One tyrosine stands out at this site, offering a binder both an aromatic ring to lean on and a backbone to pair with. It belongs to a FimD/PapC C-terminal domain-containing protein from an unclassified Lysobacter, and the binder is a nanobody. All structures and binding effects here are computed, and only experiments could confirm them.

The target sequence: MRFSIQKIRAAVLILHDAAGQALPVGTRVHGPGGTDAVVGYDGEVYLESLQDHNDLRIDTPAGACRVRFDYPAHAQGIARIGPLSCAAQVSP

The starting nanobody: DVQLVESGGGLVQPGGSLRLSCAASESIAGFSFLAWYRQGPGEQRELVAVILSSGRPNYADSVKGRFTISRDNAKNMVYLLMSNLRPEDTAVYYCNRGRSAPWGQGTQVTVSS

Computed backbone of the complex, before any changes:
């Protein structure tokens, strides 16, 4: 019997600030569907249920910022995405 | 620099059980997740199980119902309890915390019929 591989659409994001430094451990990432994740060592955060196109808010000690990225086509297992620079949001 | 060291592998008969251990040199509370992977002879490395910082696990379909991932923050350990082992589970098993590139030495599991 053949069945489809359950896709979890998971990734580890590597998150840096605008200066290129890894975001600190404990930084909160607002994941898809309102799920939260927490940055661990080396700026790395694990997320599931990612969409084709993602735009996530991140709460750092210096303020909120966002990252935008696409989930890789043909990814299997846990994709690695980044480094992504999380620059502070500035309203026009 | 956090090191992860795998242990607990060995030779086991089909239907047997093993518990793999992943020892961390620093607190595992700082990982967003920890995972077990495996690589069989001539195969690509594949994801086996994930445990999130919340303690929630996730499993590859091929091991659901047979393998259990767990974590013990006080001991800085992550475990993979493998039950009802099959020859297809023969592989080197690796623990990883989502860092780029560095894999440990792994621990060999051989299920011999």
């Amino acid at each position: 019997m053949r069945f489809s591989i359950q896709k979890i659409r998971a990734a580890v994001l590597i998150l840096h600030d605008a200066a290129g430094q890894a975001l600190p451990v404990g930084t909160r990432v607002h994941g898809p569907g309102g799920t939260d994740a927490v940055v661990g060592y080396d700026g790395e955060v694990y997320l599931e249920s990612l969409q084709d196109h993602n735009d996530l808010r991140i709460d750092t000690p210096a303020g909120a910022c966002r990252v935008r990225f696409d989930y890789p086509a043909h990814a299997q297992g846990i994709a690695r995405i980044g480094p992504l620079s999380c620059a502070a949001q500035v309203s026009p | 620099d956090v090191q992860l060291v795998e242990s607990g592998g060995g030779l086991v008969q089909p239907g047997g059980s093993l518990r793999l251990s992943c020892a961390a040199s620093e607190s595992i509370a700082g990982f967003s997740f920890l995972a077990w992977y495996r690589q069989g002879p001539g195969e690509q490395r594949e994801l086996v199980a994930v445990i999130l910082s919340s303690g929630r696990p996730n499993y590859a379909d091929s091991v659901k119902g047979r393998f259990t991932i767990s974590r013990d923050n006080a001991k800085n350990m992550v475990y993979l309890l493998m039950s009802n082992l099959r020859p297809e589970d023969t592989a080197v098993y690796y623990c990883n915390r989502g860092r780029s590139a560095p894999w440990g030495q792994g621990t060999q599991v051989t299920v011999s019929s």

Numbering runs sequentially along each chain, without an antibody scheme. The tyrosine is target Y41, met by S27, G30 and F31 in the nanobody's CDR1 loop. Target V12, Y46 and I78 form a largely hydrophobic patch, while target D42 and E44 face CDR3. Each step mutates the parent, meaning the best design so far.

## Step 1: L52I and R99N

In CDR2, L52 rests against target Y46, and in CDR3, the backbone of R99 hydrogen-bonds to target E44. With L52I and R99N, predicted binding is improved, and this becomes the parent.

The pose shifts. I52 stays on Y46, nanobody V50 leaves it, and N99 only grazes target I78 and R80. Nanobody R97 gains a salt bridge with E44 and a hydrogen bond to the Y41 backbone. That anchoring may explain the gain, though neither mutation can be credited alone.

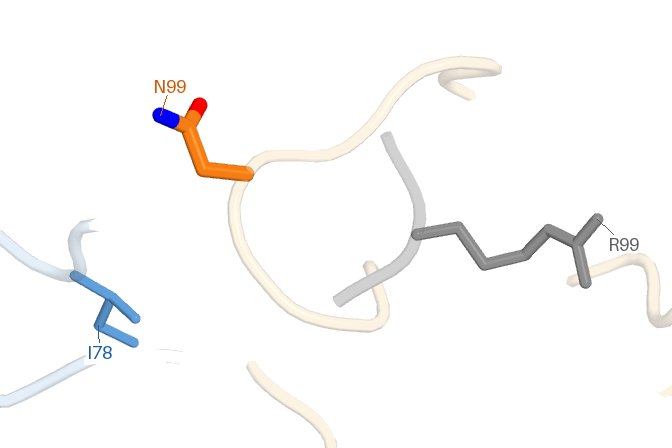
R99N near target I78, with the old binder laid onto the new pose, the old side chain gray, the new one orange and target residues blue. Only one of the repeated predictions is pictured each time, with dashes for its possible hydrogen bonds; only those that persist from model to model count as bonds in the text.

## Step 2: F31I

F31I swaps the CDR1 ring lying against target Y41 for a branched aliphatic side chain. Computed binding goes down, so F31 stays.

I31 still touches Y41, and nanobody N99 gains a hydrogen bond to the target I78 backbone, but nanobody S32 loses contact with target V45. Phenylalanine's flat face probably fits the tyrosine better.

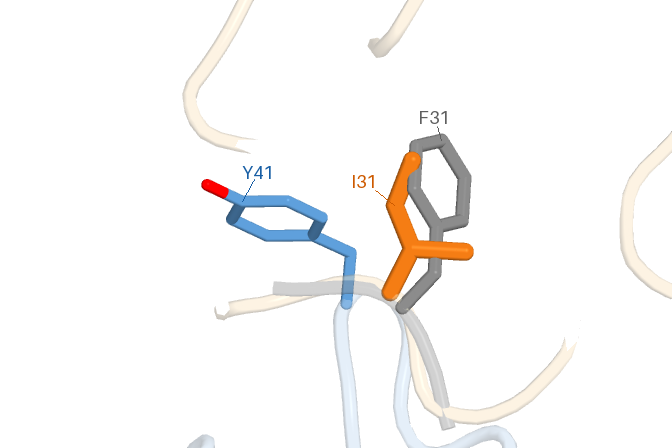
F31I beside target Y41.

## Step 3: F33I and N58M

F33 in CDR1 covers target V12, Y46 and I78, while N58 in CDR2 just brushes target I5, I8 and E48. Together, F33I and N58M are predicted to stabilize the complex, and both carry forward.

I33 keeps the same partners, and M58 settles against I8 and Y46. The added hydrophobic contact plausibly outweighs two costs: nanobody S32 loses its hydrogen bonds to the target backbone, and nanobody R97 sits near the similarly charged target R80. Each mutation's share is unknown.

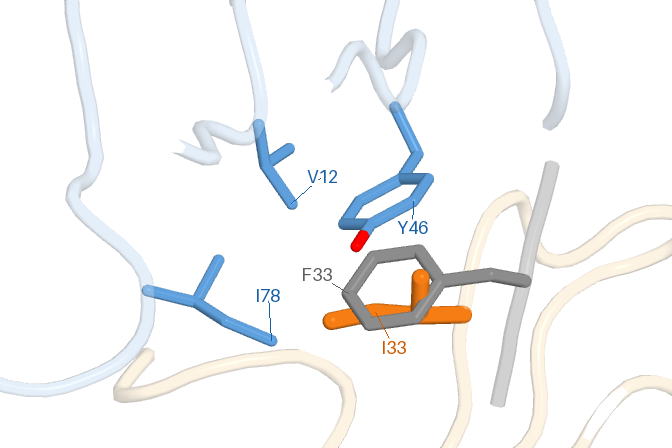
F33I among target V12, Y46 and I78.

## Step 4: I33H

I33H puts a polar ring where isoleucine meets target V12, Y46 and I78. Predicted binding is reduced, and the parent keeps I33.

H33 touches only Y46, although nanobody S32 regains a hydrogen bond to that residue's backbone. Histidine's nitrogens need polar partners, which this greasy patch may not supply.

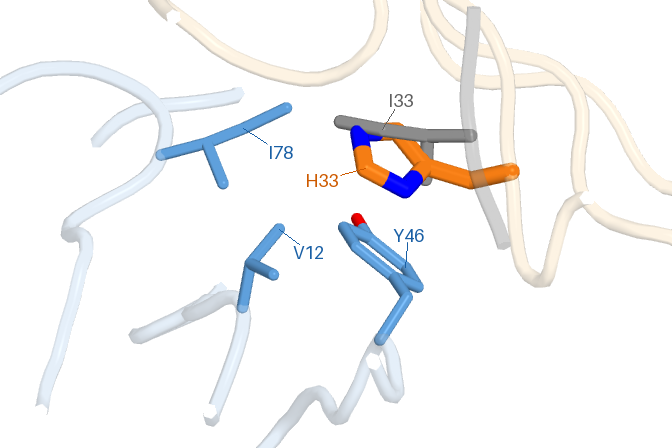
I33H with target V12, Y46 and I78.

## Step 5: S32E

The small CDR1 residue S32 sits against target V45 and Y46, and S32E makes it longer and negative. Computed binding drops sharply, so the serine remains.

E32 contacts target G40 and V45 and hydrogen-bonds to the Y46 backbone, which hardly suggests a loss. The likely cost is pulling a carboxylate out of water into a tight space near the acidic target E44.

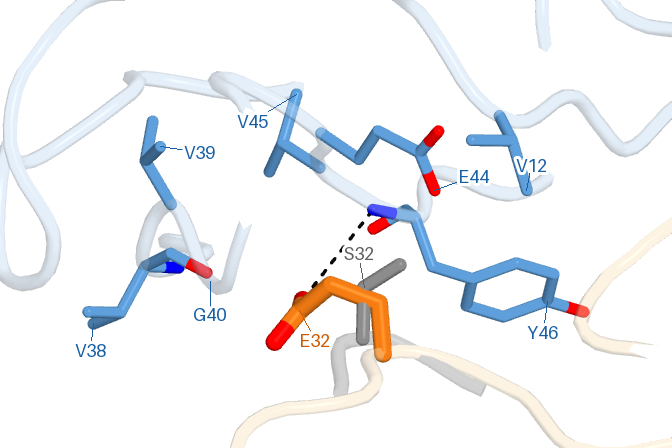
S32E with target V38, G40, E44, V45 and Y46 among the surrounding residues.

## Step 6: F31W and S100E

F31 leans on target Y41, and S100 in CDR3 touches and hydrogen-bonds to target R80. Combining F31W with S100E is predicted to destabilize the complex strongly, and neither is kept.

W31 stays on Y41. E100 forms a salt bridge with R80 but also approaches the negative target E44. The backbone hydrogen bonds from nanobody S27 to Y41 and nanobody G98 to R80 disappear. Extra bulk, charge repulsion or both could be responsible.

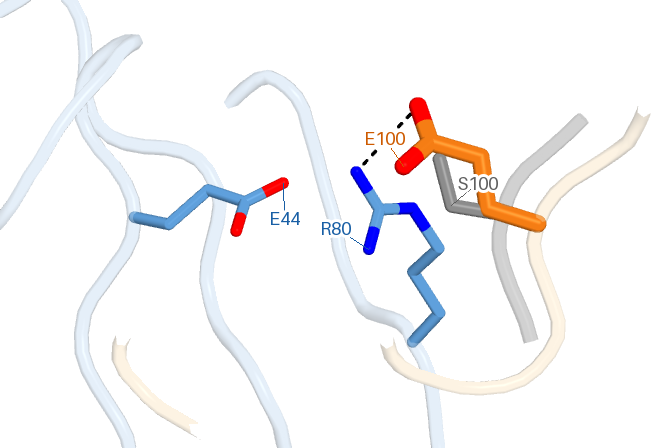
S100E with target E44 and R80.

## Step 7: I33K and S100M

I33K brings a charge to the position facing target V12, Y46 and I78, while S100M removes the hydroxyl bonded to target R80. Predicted binding is greatly reduced, leaving the parent as it was.

No reliable pose emerges, so there are no contacts to read. Lysine in a hydrophobic patch is a reasonable suspect, but the methionine cannot be cleared.

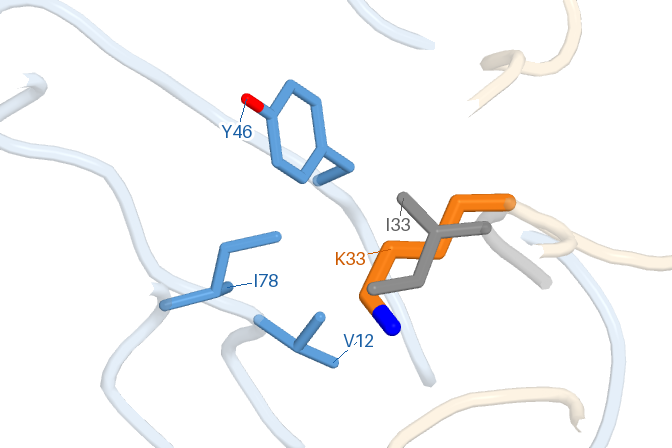
I33K with target V12, Y46 and I78.

## Step 8: R97N and S100Q

R97 in CDR3 forms salt bridges with target D42 and E44 and hydrogen-bonds to the target Y41 backbone, while S100 bonds to target R80. With R97N and S100Q, computed binding falls steeply, and both are dropped.

N97 makes only glancing contact with E44 and R80, and Q100 touches R80 without a hydrogen bond. Losing the arginine's charge and reach probably matters most, though this pair cannot prove it.

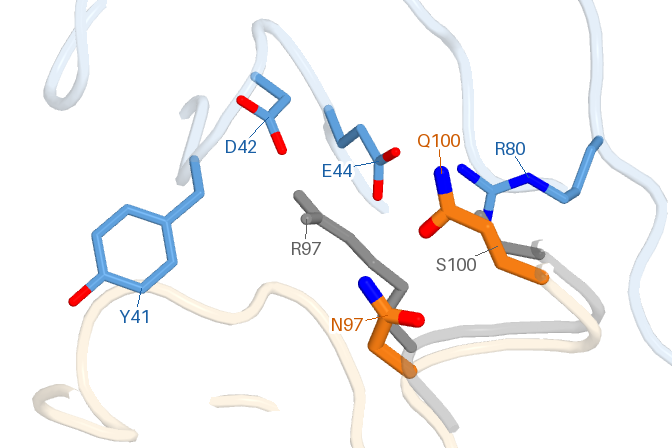
R97N and S100Q with target Y41, D42, E44 and R80.

## Step 9: S100N

S100N exchanges the hydroxyl that bonds to target R80 for a small amide. Predicted binding is essentially unchanged, and the parent retains serine.

N100 preserves both the contact and the hydrogen bond, and nanobody N99 adds a bond to the target I78 backbone. Either small, neutral polar residue seems adequate here.

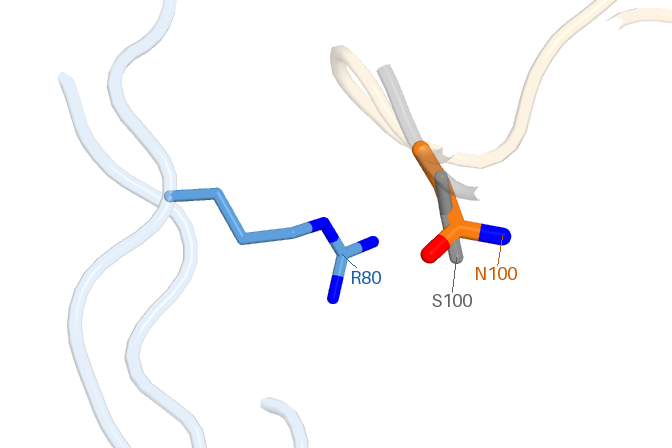
S100N beside target R80.

## Step 10: F31Y and S100N

F31Y adds a hydroxyl to the ring against target Y41, and S100N again replaces the serine at target R80. The pair is predicted to destabilize the complex and is set aside.

Both new residues keep their predecessors' contacts. Since S100N alone makes little difference, F31Y is the likelier cause, although the contacts do not show why.

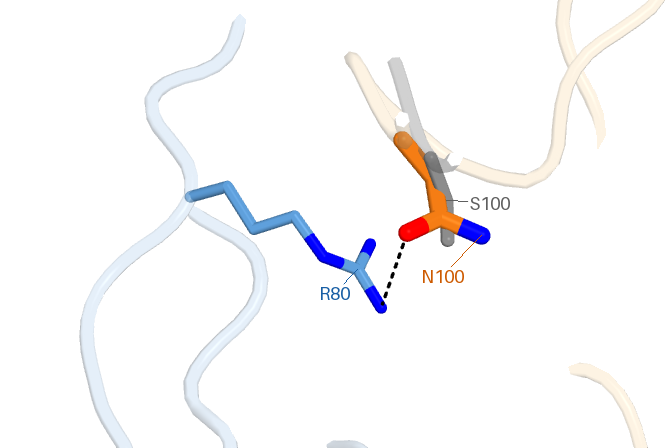
S100N with target R80, in the design that also carries F31Y.

## Step 11: G30T and G98D

G30 in CDR1 pairs backbone to backbone with target Y41, and the backbone of G98 in CDR3 hydrogen-bonds to target R80. G30T and G98D give each a side chain. Computed binding goes far down, so both glycines stay.

The complex cannot be modelled with confidence. Glycine allows close approaches and unusual backbone angles, which either loop may need.

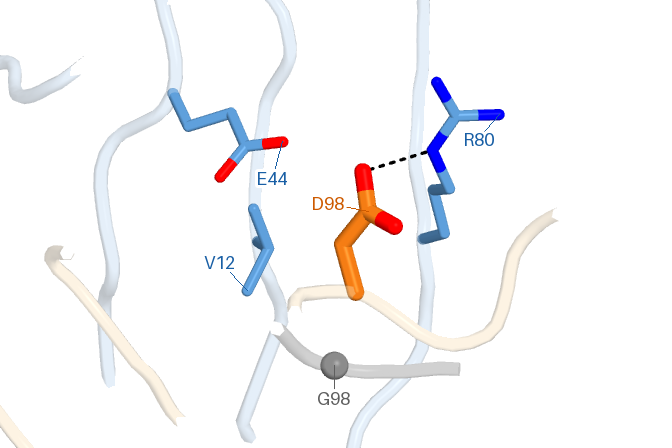
G98D with target V12, E44 and R80.

## Step 12: I33V

I33V trims one carbon from the side chain touching target V12, Y46 and I78. Predicted binding is improved, and valine enters the parent.

V33 contacts only Y46, and nanobody V50 lets go of I78. However, nanobody S32 hydrogen-bonds to the Y46 backbone, N99 touches I78 and bonds to its backbone, and R97 no longer crowds target R80. A smaller side chain may let the loops seat better. Histidine also touches only Y46, so its poorer result likely reflects polarity or shape more than missing contacts.

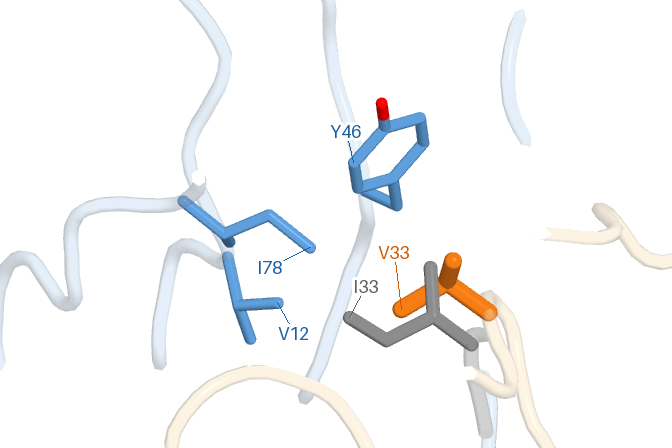
I33V with target V12, Y46 and I78.

## Step 13: Y59F

Y59F removes a hydroxyl from a CDR2 residue with no lasting target contact. Computed binding holds about level, and Y59 is retained.

F59 also makes no steady contact, so this hydroxyl appears to matter little to the interface.

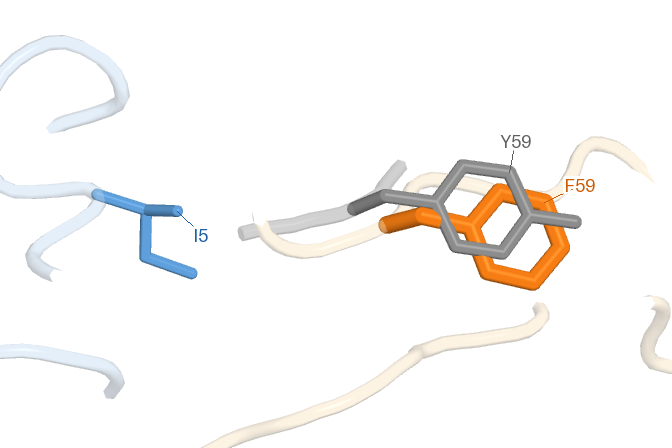
Y59F shown with target I5.

## Step 14: S27V and V33W

The backbone of S27 hydrogen-bonds to target Y41, and V33 rests on target Y46. S27V with V33W is predicted to destabilize the complex severely, and the parent stands.

The prediction gives no dependable pose. Tryptophan may be too large where valine does well, though S27V could also disturb CDR1.

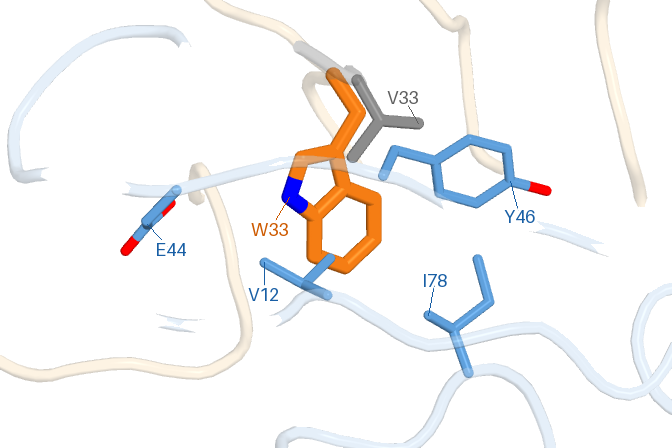
V33W with target V12, E44, Y46 and I78.

## Step 15: F31Q and N99Q

F31 lies against target Y41, while N99 touches target I78 and bonds to its backbone. After F31Q and N99Q, predicted binding is much reduced, and neither carries forward.

Q31 still meets Y41, but Q99 merely skims I78 and target R80. Nanobody S27 and R97 lose their hydrogen bonds to Y41, as does S32 to target Y46. Like charges also draw close, including nanobody D1 and target D42. The lost ring and the longer amide may both loosen the fit.

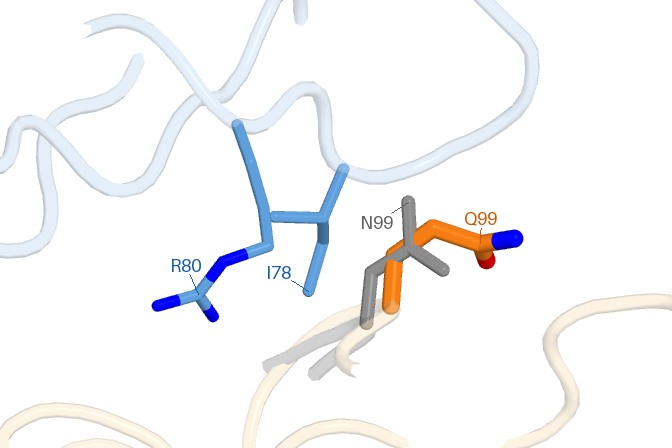
N99Q with target I78 and R80.

## Step 16: S32W and S100D

S32 hydrogen-bonds to the backbone of target V38 and Y46 and touches V45 and Y46, while S100 rests on target R80. With S32W and S100D, computed binding goes down substantially, and both are discarded.

The pose shifts as W32 spreads over target V38, V39, G40 and Y46. D100 forms a salt bridge with R80 but nears target E44. Nanobody S27 loses its bond to target Y41, and N99 leaves target I78. Bulk at position 32 may displace the loops, with the acid possibly adding repulsion.

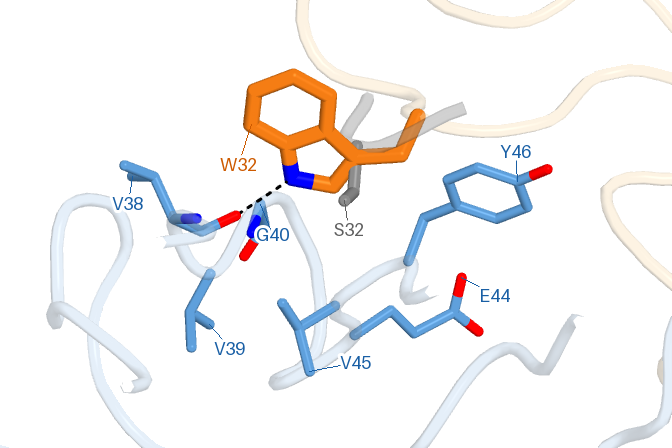
S32W with target V38, V39, G40, E44, V45 and Y46.

## What the target wants

The best design comes from step 12 and carries F33V, L52I, N58M and R99N. Its predicted binding is greatly improved over the start, and its modelled interface is confident.

The final nanobody: DVQLVESGGGLVQPGGSLRLSCAASESIAGFSVLAWYRQGPGEQRELVAVIISSGRPMYADSVKGRFTISRDNAKNMVYLLMSNLRPEDTAVYYCNRGNSAPWGQGTQVTVSS

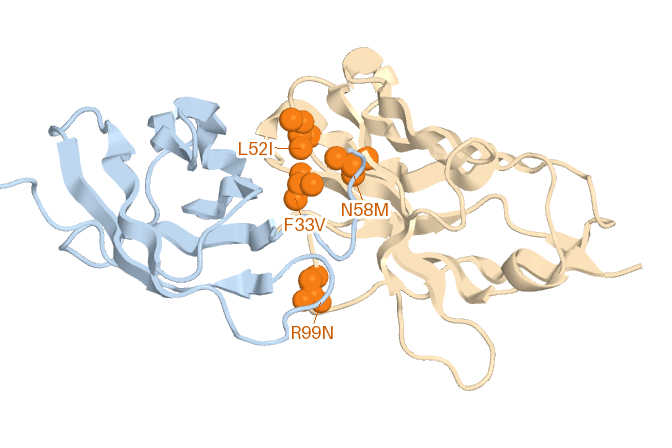
The whole final complex, with the target pale blue, the binder pale orange and side chains that differ from the start as orange spheres.

Around target Y41, the predictions favor phenylalanine at nanobody position 31, with the backbone hydrogen bonds of S27 and G30 intact. Against target Y46, they favor a small serine at 32 and a compact hydrophobic residue at 33, valine above all. Nanobody I52 adds contact with Y46, and M58 and framework L47 cover the hydrophobic surface at target I8 and I78, though none is tested alone.

In CDR3, the favored arrangement has R97 bridging target D42 and E44, G98 bonding to target R80, and N99 meeting the target I78 backbone. Position 100 accepts serine or asparagine.

The predictions argue against replacing F31, enlarging or charging position 32, and putting polar or bulky residues at 33. With less certainty, because these mutations come in pairs, they discourage giving up R97 or the two loop glycines, and placing an acid at 100, where reaching target R80 also means approaching target E44.